# Helical minibinders against clostridial Mini-ribonuclease 3

The starting design was a 75-residue minibinder that laid two helices across a mostly helical face of its target, Mini-ribonuclease 3 from Clostridia. All structures and binding calls here came from prediction, and none was measured.

Target sequence: MKTPEKGQDGELKLLERFEGERVNQMSPVLLAYVGDAVYELYVRTQLLAKGNRPVGEVHRDAVSLVRASTQARLLKEISPQLSEEEKDVIRRARNNKRLTPPRNVDISDYRLSTGLEALFGYLYLKGEEEKLNKYMSLVLSEFEKLEVPAI

Starting design: NEDNEEEREFYEFERAGLKALLARTYRRLDDLEADEDADEEVIEVLRRIIDAMENFIDALTAIIRALEDADDDDQ

In silico complex, binder last:
């Protein structure tokens, strides 16, 4: 029996018609809309793959991983691993002056979380499956450090 | 039993999360479709992502049903 996540990444890559130059010119807000969906879908797929955890803990992790404050911290931790092109995407999304945070969300956290989402939207639209998997694994690894003290 | 119930609850939590994401993504799609200047290719990307979420939700639903059937067969 195959797990549910195996077919999803393949189906998402069916949009092979997006060229790199086209994606580089897209609005960072639009990239973040795509990335919001892609990021959370990847998070939930990876949490399914890790089984053998109490369901309440997995649920709490899923909610935390998509929270703006957590995303902002995770972006700071993974930034050294990113290429200059990827950092530029994040910077354009963060610097969008029209960003209005939801109620009870810090503006600095919201801008960073939008940058993280724009990064994932950018990579998805370019078909960078290996980078998507790499950066999601890095995000999850850094998240574990935030939730479980080193022993 | 408890193992099947805990596993089923796990998949139900994941499905509920994906349903919430799906609803949020539909709202964003509606906003973009009402915008005269919206990029039609981004709209199509969101529609394809929605299709992927629905397929994932369907797969989780099938797993949940299989776990329910296994409990019934153990009676």

Binder helix 1 ran from target Val55 and His59, past Arg44, Glu40 and Asp36, to Tyr33 and Leu30. Helix 2 returned alongside it, from target Arg22 and Phe18 over Val34 and Tyr124 to Leu41 and Leu48. Each candidate was built on the best design so far, called the template, and compared with it.

## 1. Phe56Leu

With Phe56Leu, the predicted binding call improved relative to the starting design. In helix 2, the phenylalanine had rested against target Leu41 and Leu48, while leucine kept only Leu48. Binder Glu14 also lost its packing against target Arg44. The contacts did not explain the gain, though a smaller aliphatic side chain may have fitted more comfortably. This candidate became the template.

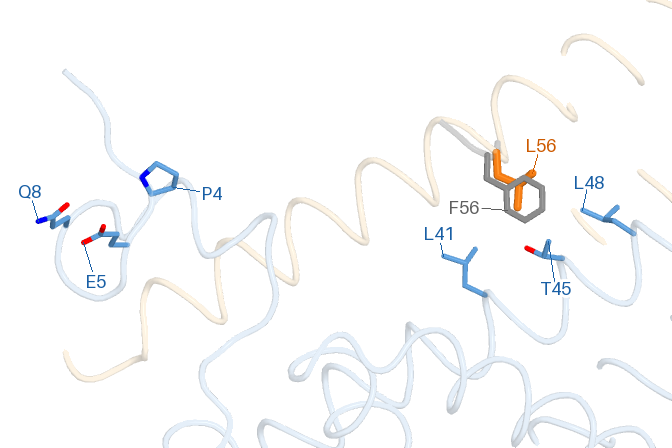
Phe56Leu near target Leu41, Thr45 and Leu48, with the old side chain gray, the new one orange and target residues blue. Only one of the repeated predictions is pictured each time, with dashes for its possible hydrogen bonds; the discussion ignores those that don't recur across predictions.

## 2. Arg28His

Arg28His was flagged as a predicted affinity gain. Histidine, in helix 1, stayed against target Tyr33 and Asp36 but gave up arginine's salt bridge to Asp36. Binder Asp31 now touched and hydrogen-bonded to target Tyr33, and binder Leu21 reached target Leu41. The compact ring may have let the helix settle enough to outweigh the lost charge pair. His28 was carried forward.

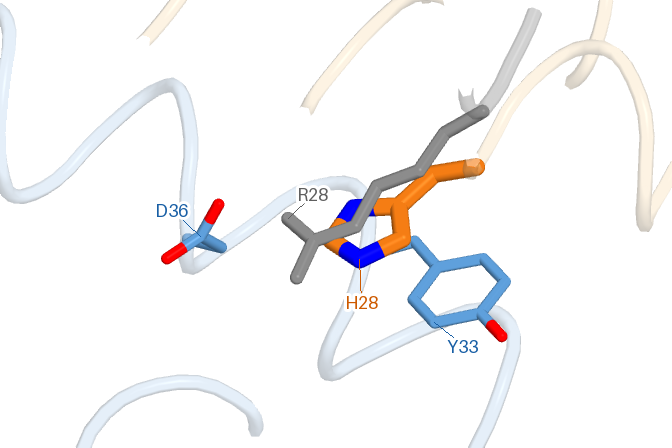
Arg28His with target Tyr33 and Asp36.

## 3. Arg24Asn

After Arg24Asn, predicted binding deteriorated sharply. From helix 1, arginine had formed salt bridges with both target Asp36 and Glu40. The short, neutral asparagine managed only a hydrogen bond to Asp36, probably leaving this acidic pair poorly compensated. A new contact between binder Phe13 and target Val55 did not make up for it, and the template kept Arg24.

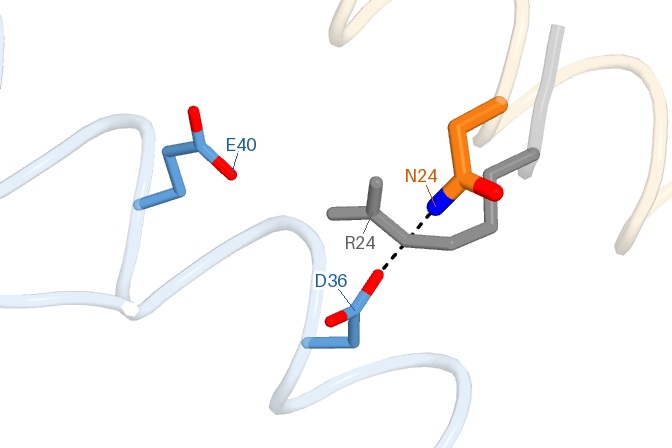
Arg24Asn with target Asp36 and Glu40.

## 4. Arg48His, Ile49Asn and Leu56Ile

For Arg48His, Ile49Asn and Leu56Ile together, the computed call was far weaker, and the binder could not be placed reliably. In the template's helix 2, Arg48 had paired with target Glu16, Ile49 had touched target Leu12 and Tyr124, and Leu56 had met target Leu48. A polar asparagine in a hydrophobic contact was a plausible culprit, but no mutation was isolated. All three were dropped.

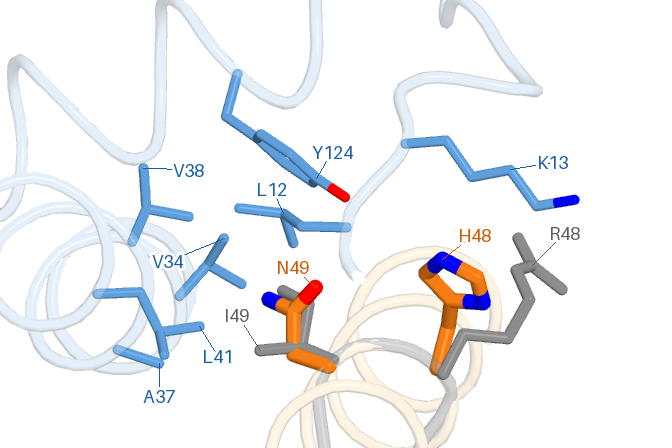
Ile49Asn and Arg48His, laid onto the template's pose, near target Leu12, Lys13, Val34 and Tyr124.

## 5. Glu41Asp

Glu41Asp was predicted to leave affinity about the same. Near the start of helix 2, aspartate preserved both the contact with target Phe18 and the salt bridge to target Arg22. The flexible arginine could presumably reach an acid of either length. The template was unchanged.

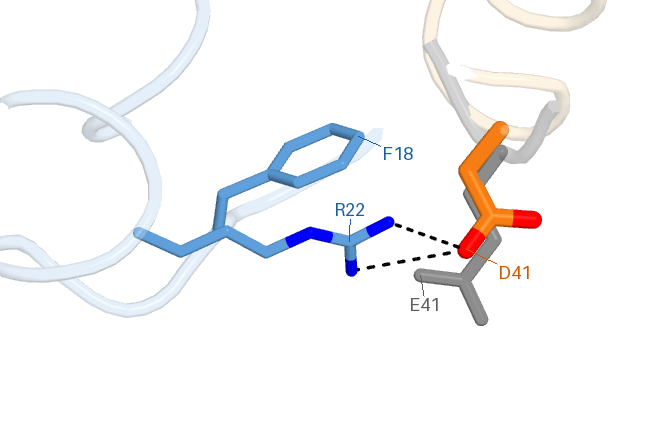
Glu41Asp with target Phe18 and Arg22.

## 6. Leu18Trp

Modelled binding fell steeply after Leu18Trp. Leucine, in helix 1, had leaned on target Arg44, and tryptophan added target Leu41. Binder Leu21 shifted from Leu41 to target Ala37, however, and binder Tyr11 and Glu14 both lost target Leu48. The rigid indole may have wedged its neighbours away from the surface. It was not kept.

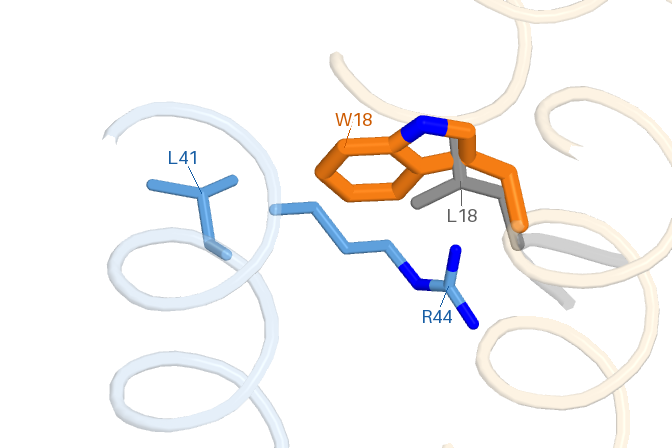
Leu18Trp with target Leu41 and Arg44.

## 7. Phe10Gly, Val42Phe and Arg48Asn

The predicted call for Phe10Gly, Val42Phe and Arg48Asn together was essentially unchanged. Glycine gave up most of Phe10's hold on target Leu48, Val55 and Val58, and Asn48 lost the salt bridge to target Glu16. Phe42 kept target Met26 and Leu30 but exchanged Phe18 and Leu125 for Val34.

Helix 1 also rearranged its contacts: binder Tyr11 moved to target Val55, and binder Glu14 hydrogen-bonded to the backbone of target His59. Gains may have offset losses, but the individual effects were unresolved. The template stayed.

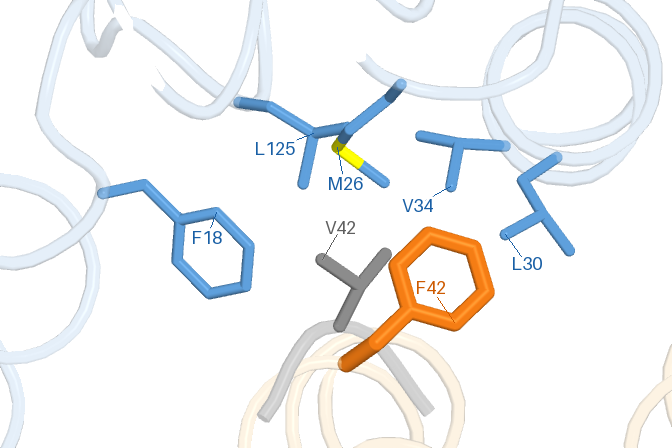
Val42Phe with target Phe18, Met26, Leu30, Val34 and Leu125.

## 8. Thr25Trp

Thr25Trp was flagged as a large predicted affinity loss, with no dependable bound arrangement. The threonine in helix 1 had only grazed target Ala37. That light contact evidently did not mean spare room, and tryptophan was probably too large for the space. Thr25 was retained.

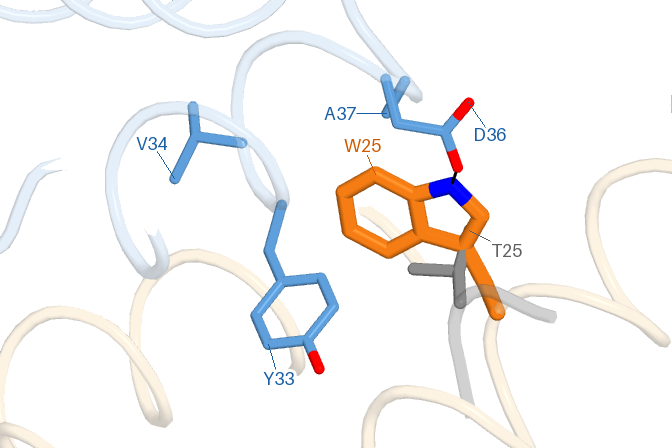
Thr25Trp near target Tyr33, Val34, Asp36 and Ala37.

## 9. Ala52Ile

Predicted binding remained comparable after Ala52Ile. Alanine, in helix 2, had touched target Glu11 and Leu12, whereas isoleucine only brushed target Leu41. Binder Leu21 lost target Leu41, and binder Leu56 lost target Leu48. The added bulk brought no evident benefit and was not adopted.

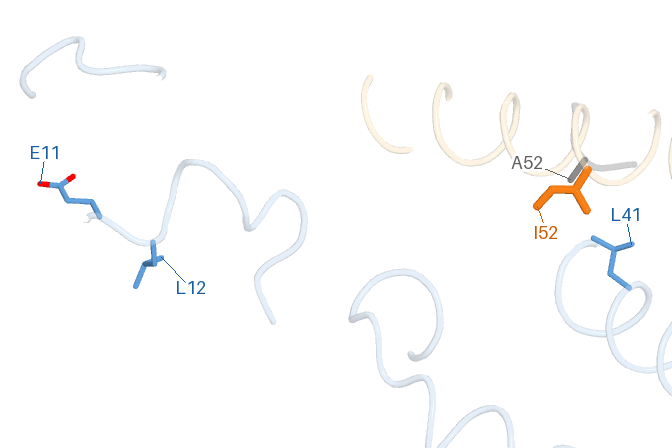
Ala52Ile with target Glu11, Leu12 and Leu41.

## 10. Leu21Ala

Leu21Ala left the computed call about level with the template. In helix 1, alanine kept target Glu40 but lost Leu41, which binder Met53 also released. In exchange, binder Arg24, Ile49 and Leu60 gained packing against target Asp36, Ala37 and Leu48, respectively. These shifts seemed to balance, and the template stayed as it was.

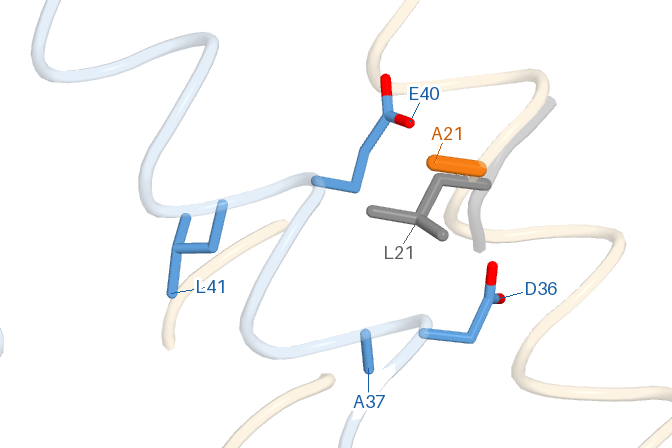
Leu21Ala near target Asp36, Ala37, Glu40 and Leu41.

## 11. Leu18Met, Leu21Ala and Ile49Leu

Leu18Met, Leu21Ala and Ile49Leu together were flagged as a predicted affinity gain. Met18 kept target Arg44 and reached target Leu41, which Ala21 had vacated. Tryptophan had reached the same pair, so methionine's slim, flexible chain may have mattered. Leu49 kept target Tyr124 and traded Leu12 for Ala37 and Val38. Binder Ala52 gained target Leu41, and binder Leu60 replaced Leu56 against target Leu48.

Leu21Ala alone had been neutral, so the gain apparently needed at least one of the other mutations. All three entered the template.

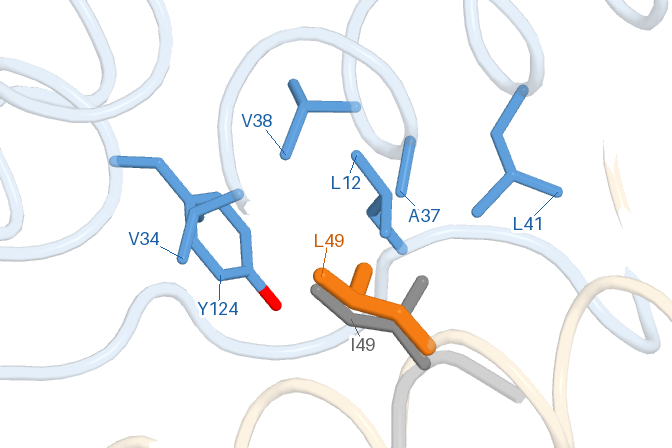
Ile49Leu with target Leu12, Ala37, Val38 and Tyr124.

## 12. Arg24Tyr

After Arg24Tyr, modelled binding deteriorated badly. Tyrosine made only slight contact with target Asp36, and the salt bridges to Asp36 and Glu40 were gone. A small neutral residue and a large one had now both fared poorly here, suggesting that positive charge mattered more than bulk. Arg24 stayed.

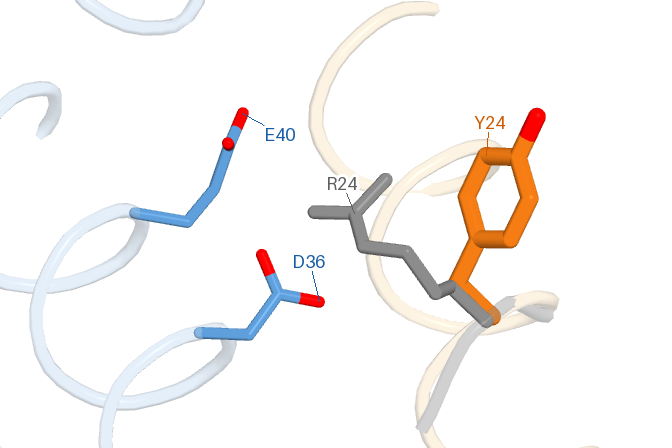
Arg24Tyr with target Asp36 and Glu40.

## 13. Val42Ile

The predicted call for Val42Ile was comparable to the template's. In helix 2, isoleucine kept target Phe18, Met26 and Leu30 and added Leu125, while binder Val45 lost target Tyr124. This hydrophobic patch seemed to accept the extra carbon without rewarding it, and Val42 remained.

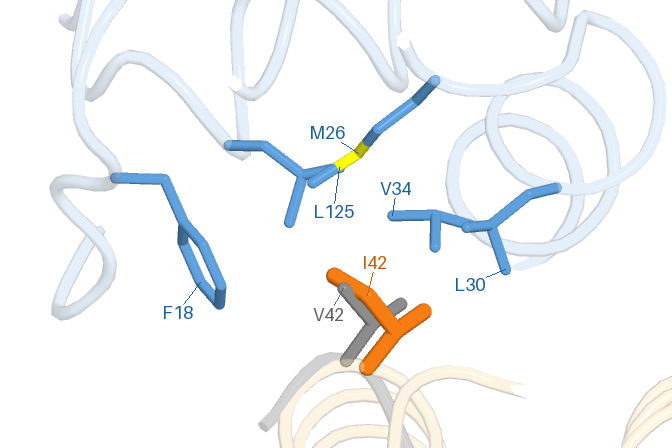
Val42Ile with target Phe18, Met26, Leu30 and Leu125.

## 14. Asn4Leu, Glu7Gln and Glu41Asp

Asn4Leu, Glu7Gln and Glu41Asp together had little predicted effect on affinity. Early in helix 1, position 4 had no stable partner before or after. Glu7 had skimmed target Val55, while Gln7 lay against target Asn52. Asp41 again preserved the interactions with target Phe18 and Arg22. None was carried forward.

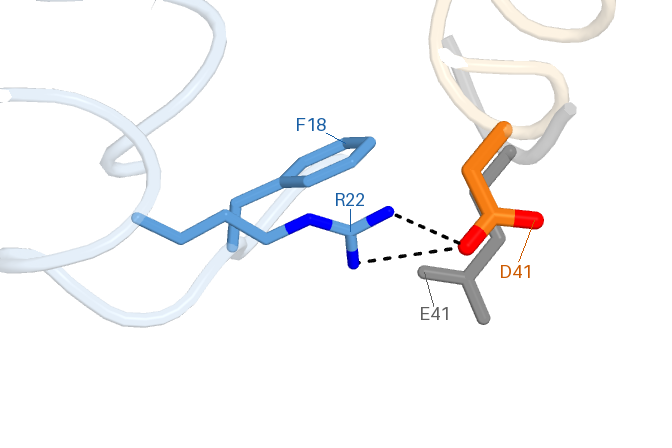
Glu41Asp with target Phe18 and Arg22.

## 15. Asn4Leu

With Asn4Leu alone, predicted binding remained comparable. Neither side chain engaged the target consistently, so leucine presumably had no surface there to bury against. Binder Phe13 lost target Val63 at no apparent cost. The template was unchanged.

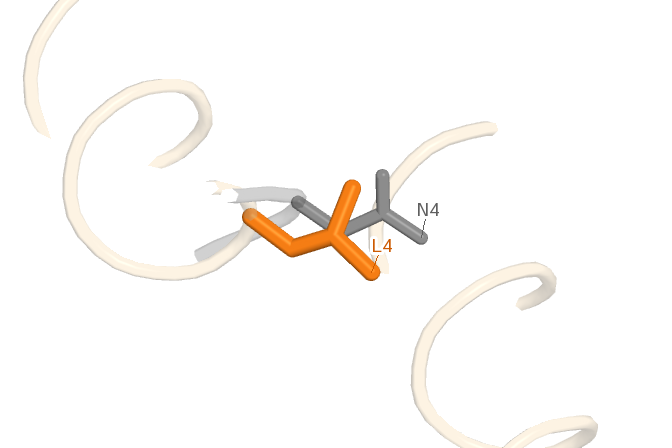
Asn4Leu, with no target residue close enough to be drawn.

## 16. Glu7Gln

Glu7Gln alone left the computed call about the same. A glancing contact with target Val55 gave way to an equally light one with target Asn52, and binder Phe10 lost Val55. Charge seemed unimportant at this edge of the interface, and Glu7 was retained.

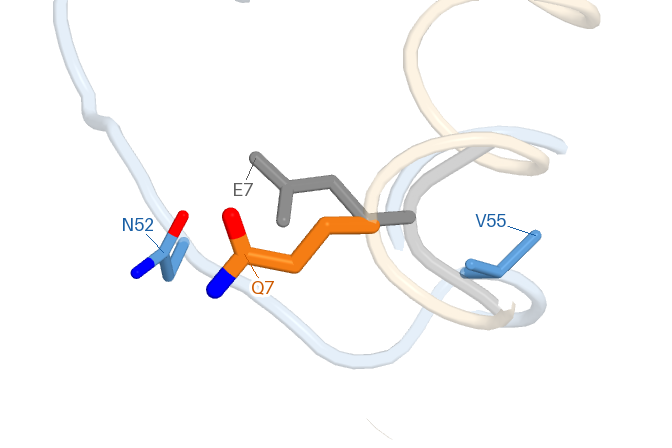
Glu7Gln with target Asn52 and Val55.

## The best design and what the target favored

Candidate 11 was the best overall, carrying Leu18Met, Leu21Ala, Arg28His, Ile49Leu and Phe56Leu. Its interface was confidently modelled, and its predicted binding was far better than the starting design's.

Final design: NEDNEEEREFYEFERAGMKAALARTYRHLDDLEADEDADEEVIEVLRRLIDAMENLIDALTAIIRALEDADDDDQ

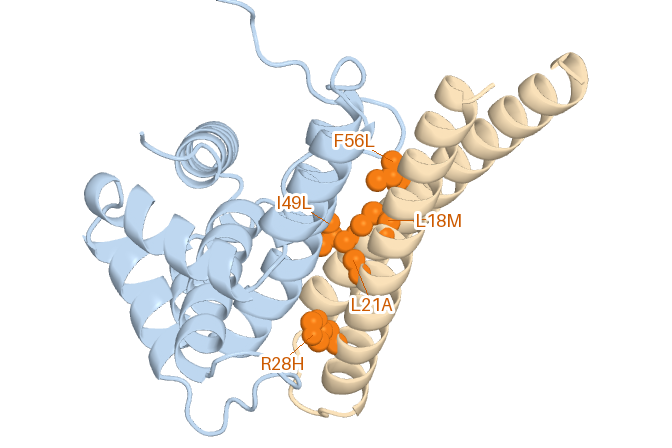
The final complex, with the target pale blue, the binder pale orange and side chains that differ from the start as orange spheres.

The predictions most clearly favored arginine at binder position 24, bridging target Asp36 and Glu40. Nearby, they preferred histidine to arginine at 28, with binder Asp31 hydrogen-bonding to target Tyr33. Further salt bridges joined binder Glu14 to target Arg44, and binder Asp39 and Glu41 to target Arg22, with either acid serving at 41.

In the hydrophobic centre, the predictions favored moderately sized side chains: leucine over phenylalanine at 56, and Met18, Ala21 and Leu49 as a set around target Ala37, Val38 and Leu41. Binder Val42 and Val45 covered the patch around target Phe18, with isoleucine also accepted at 42. Binder Phe10 and Arg48 made contacts but could be replaced in one combination, and the mutations at 4 and 7 mattered little.

The predictions argued against neutral replacements for Arg24, against tryptophan at 18 or 25 and, less certainly, against a polar residue at 49.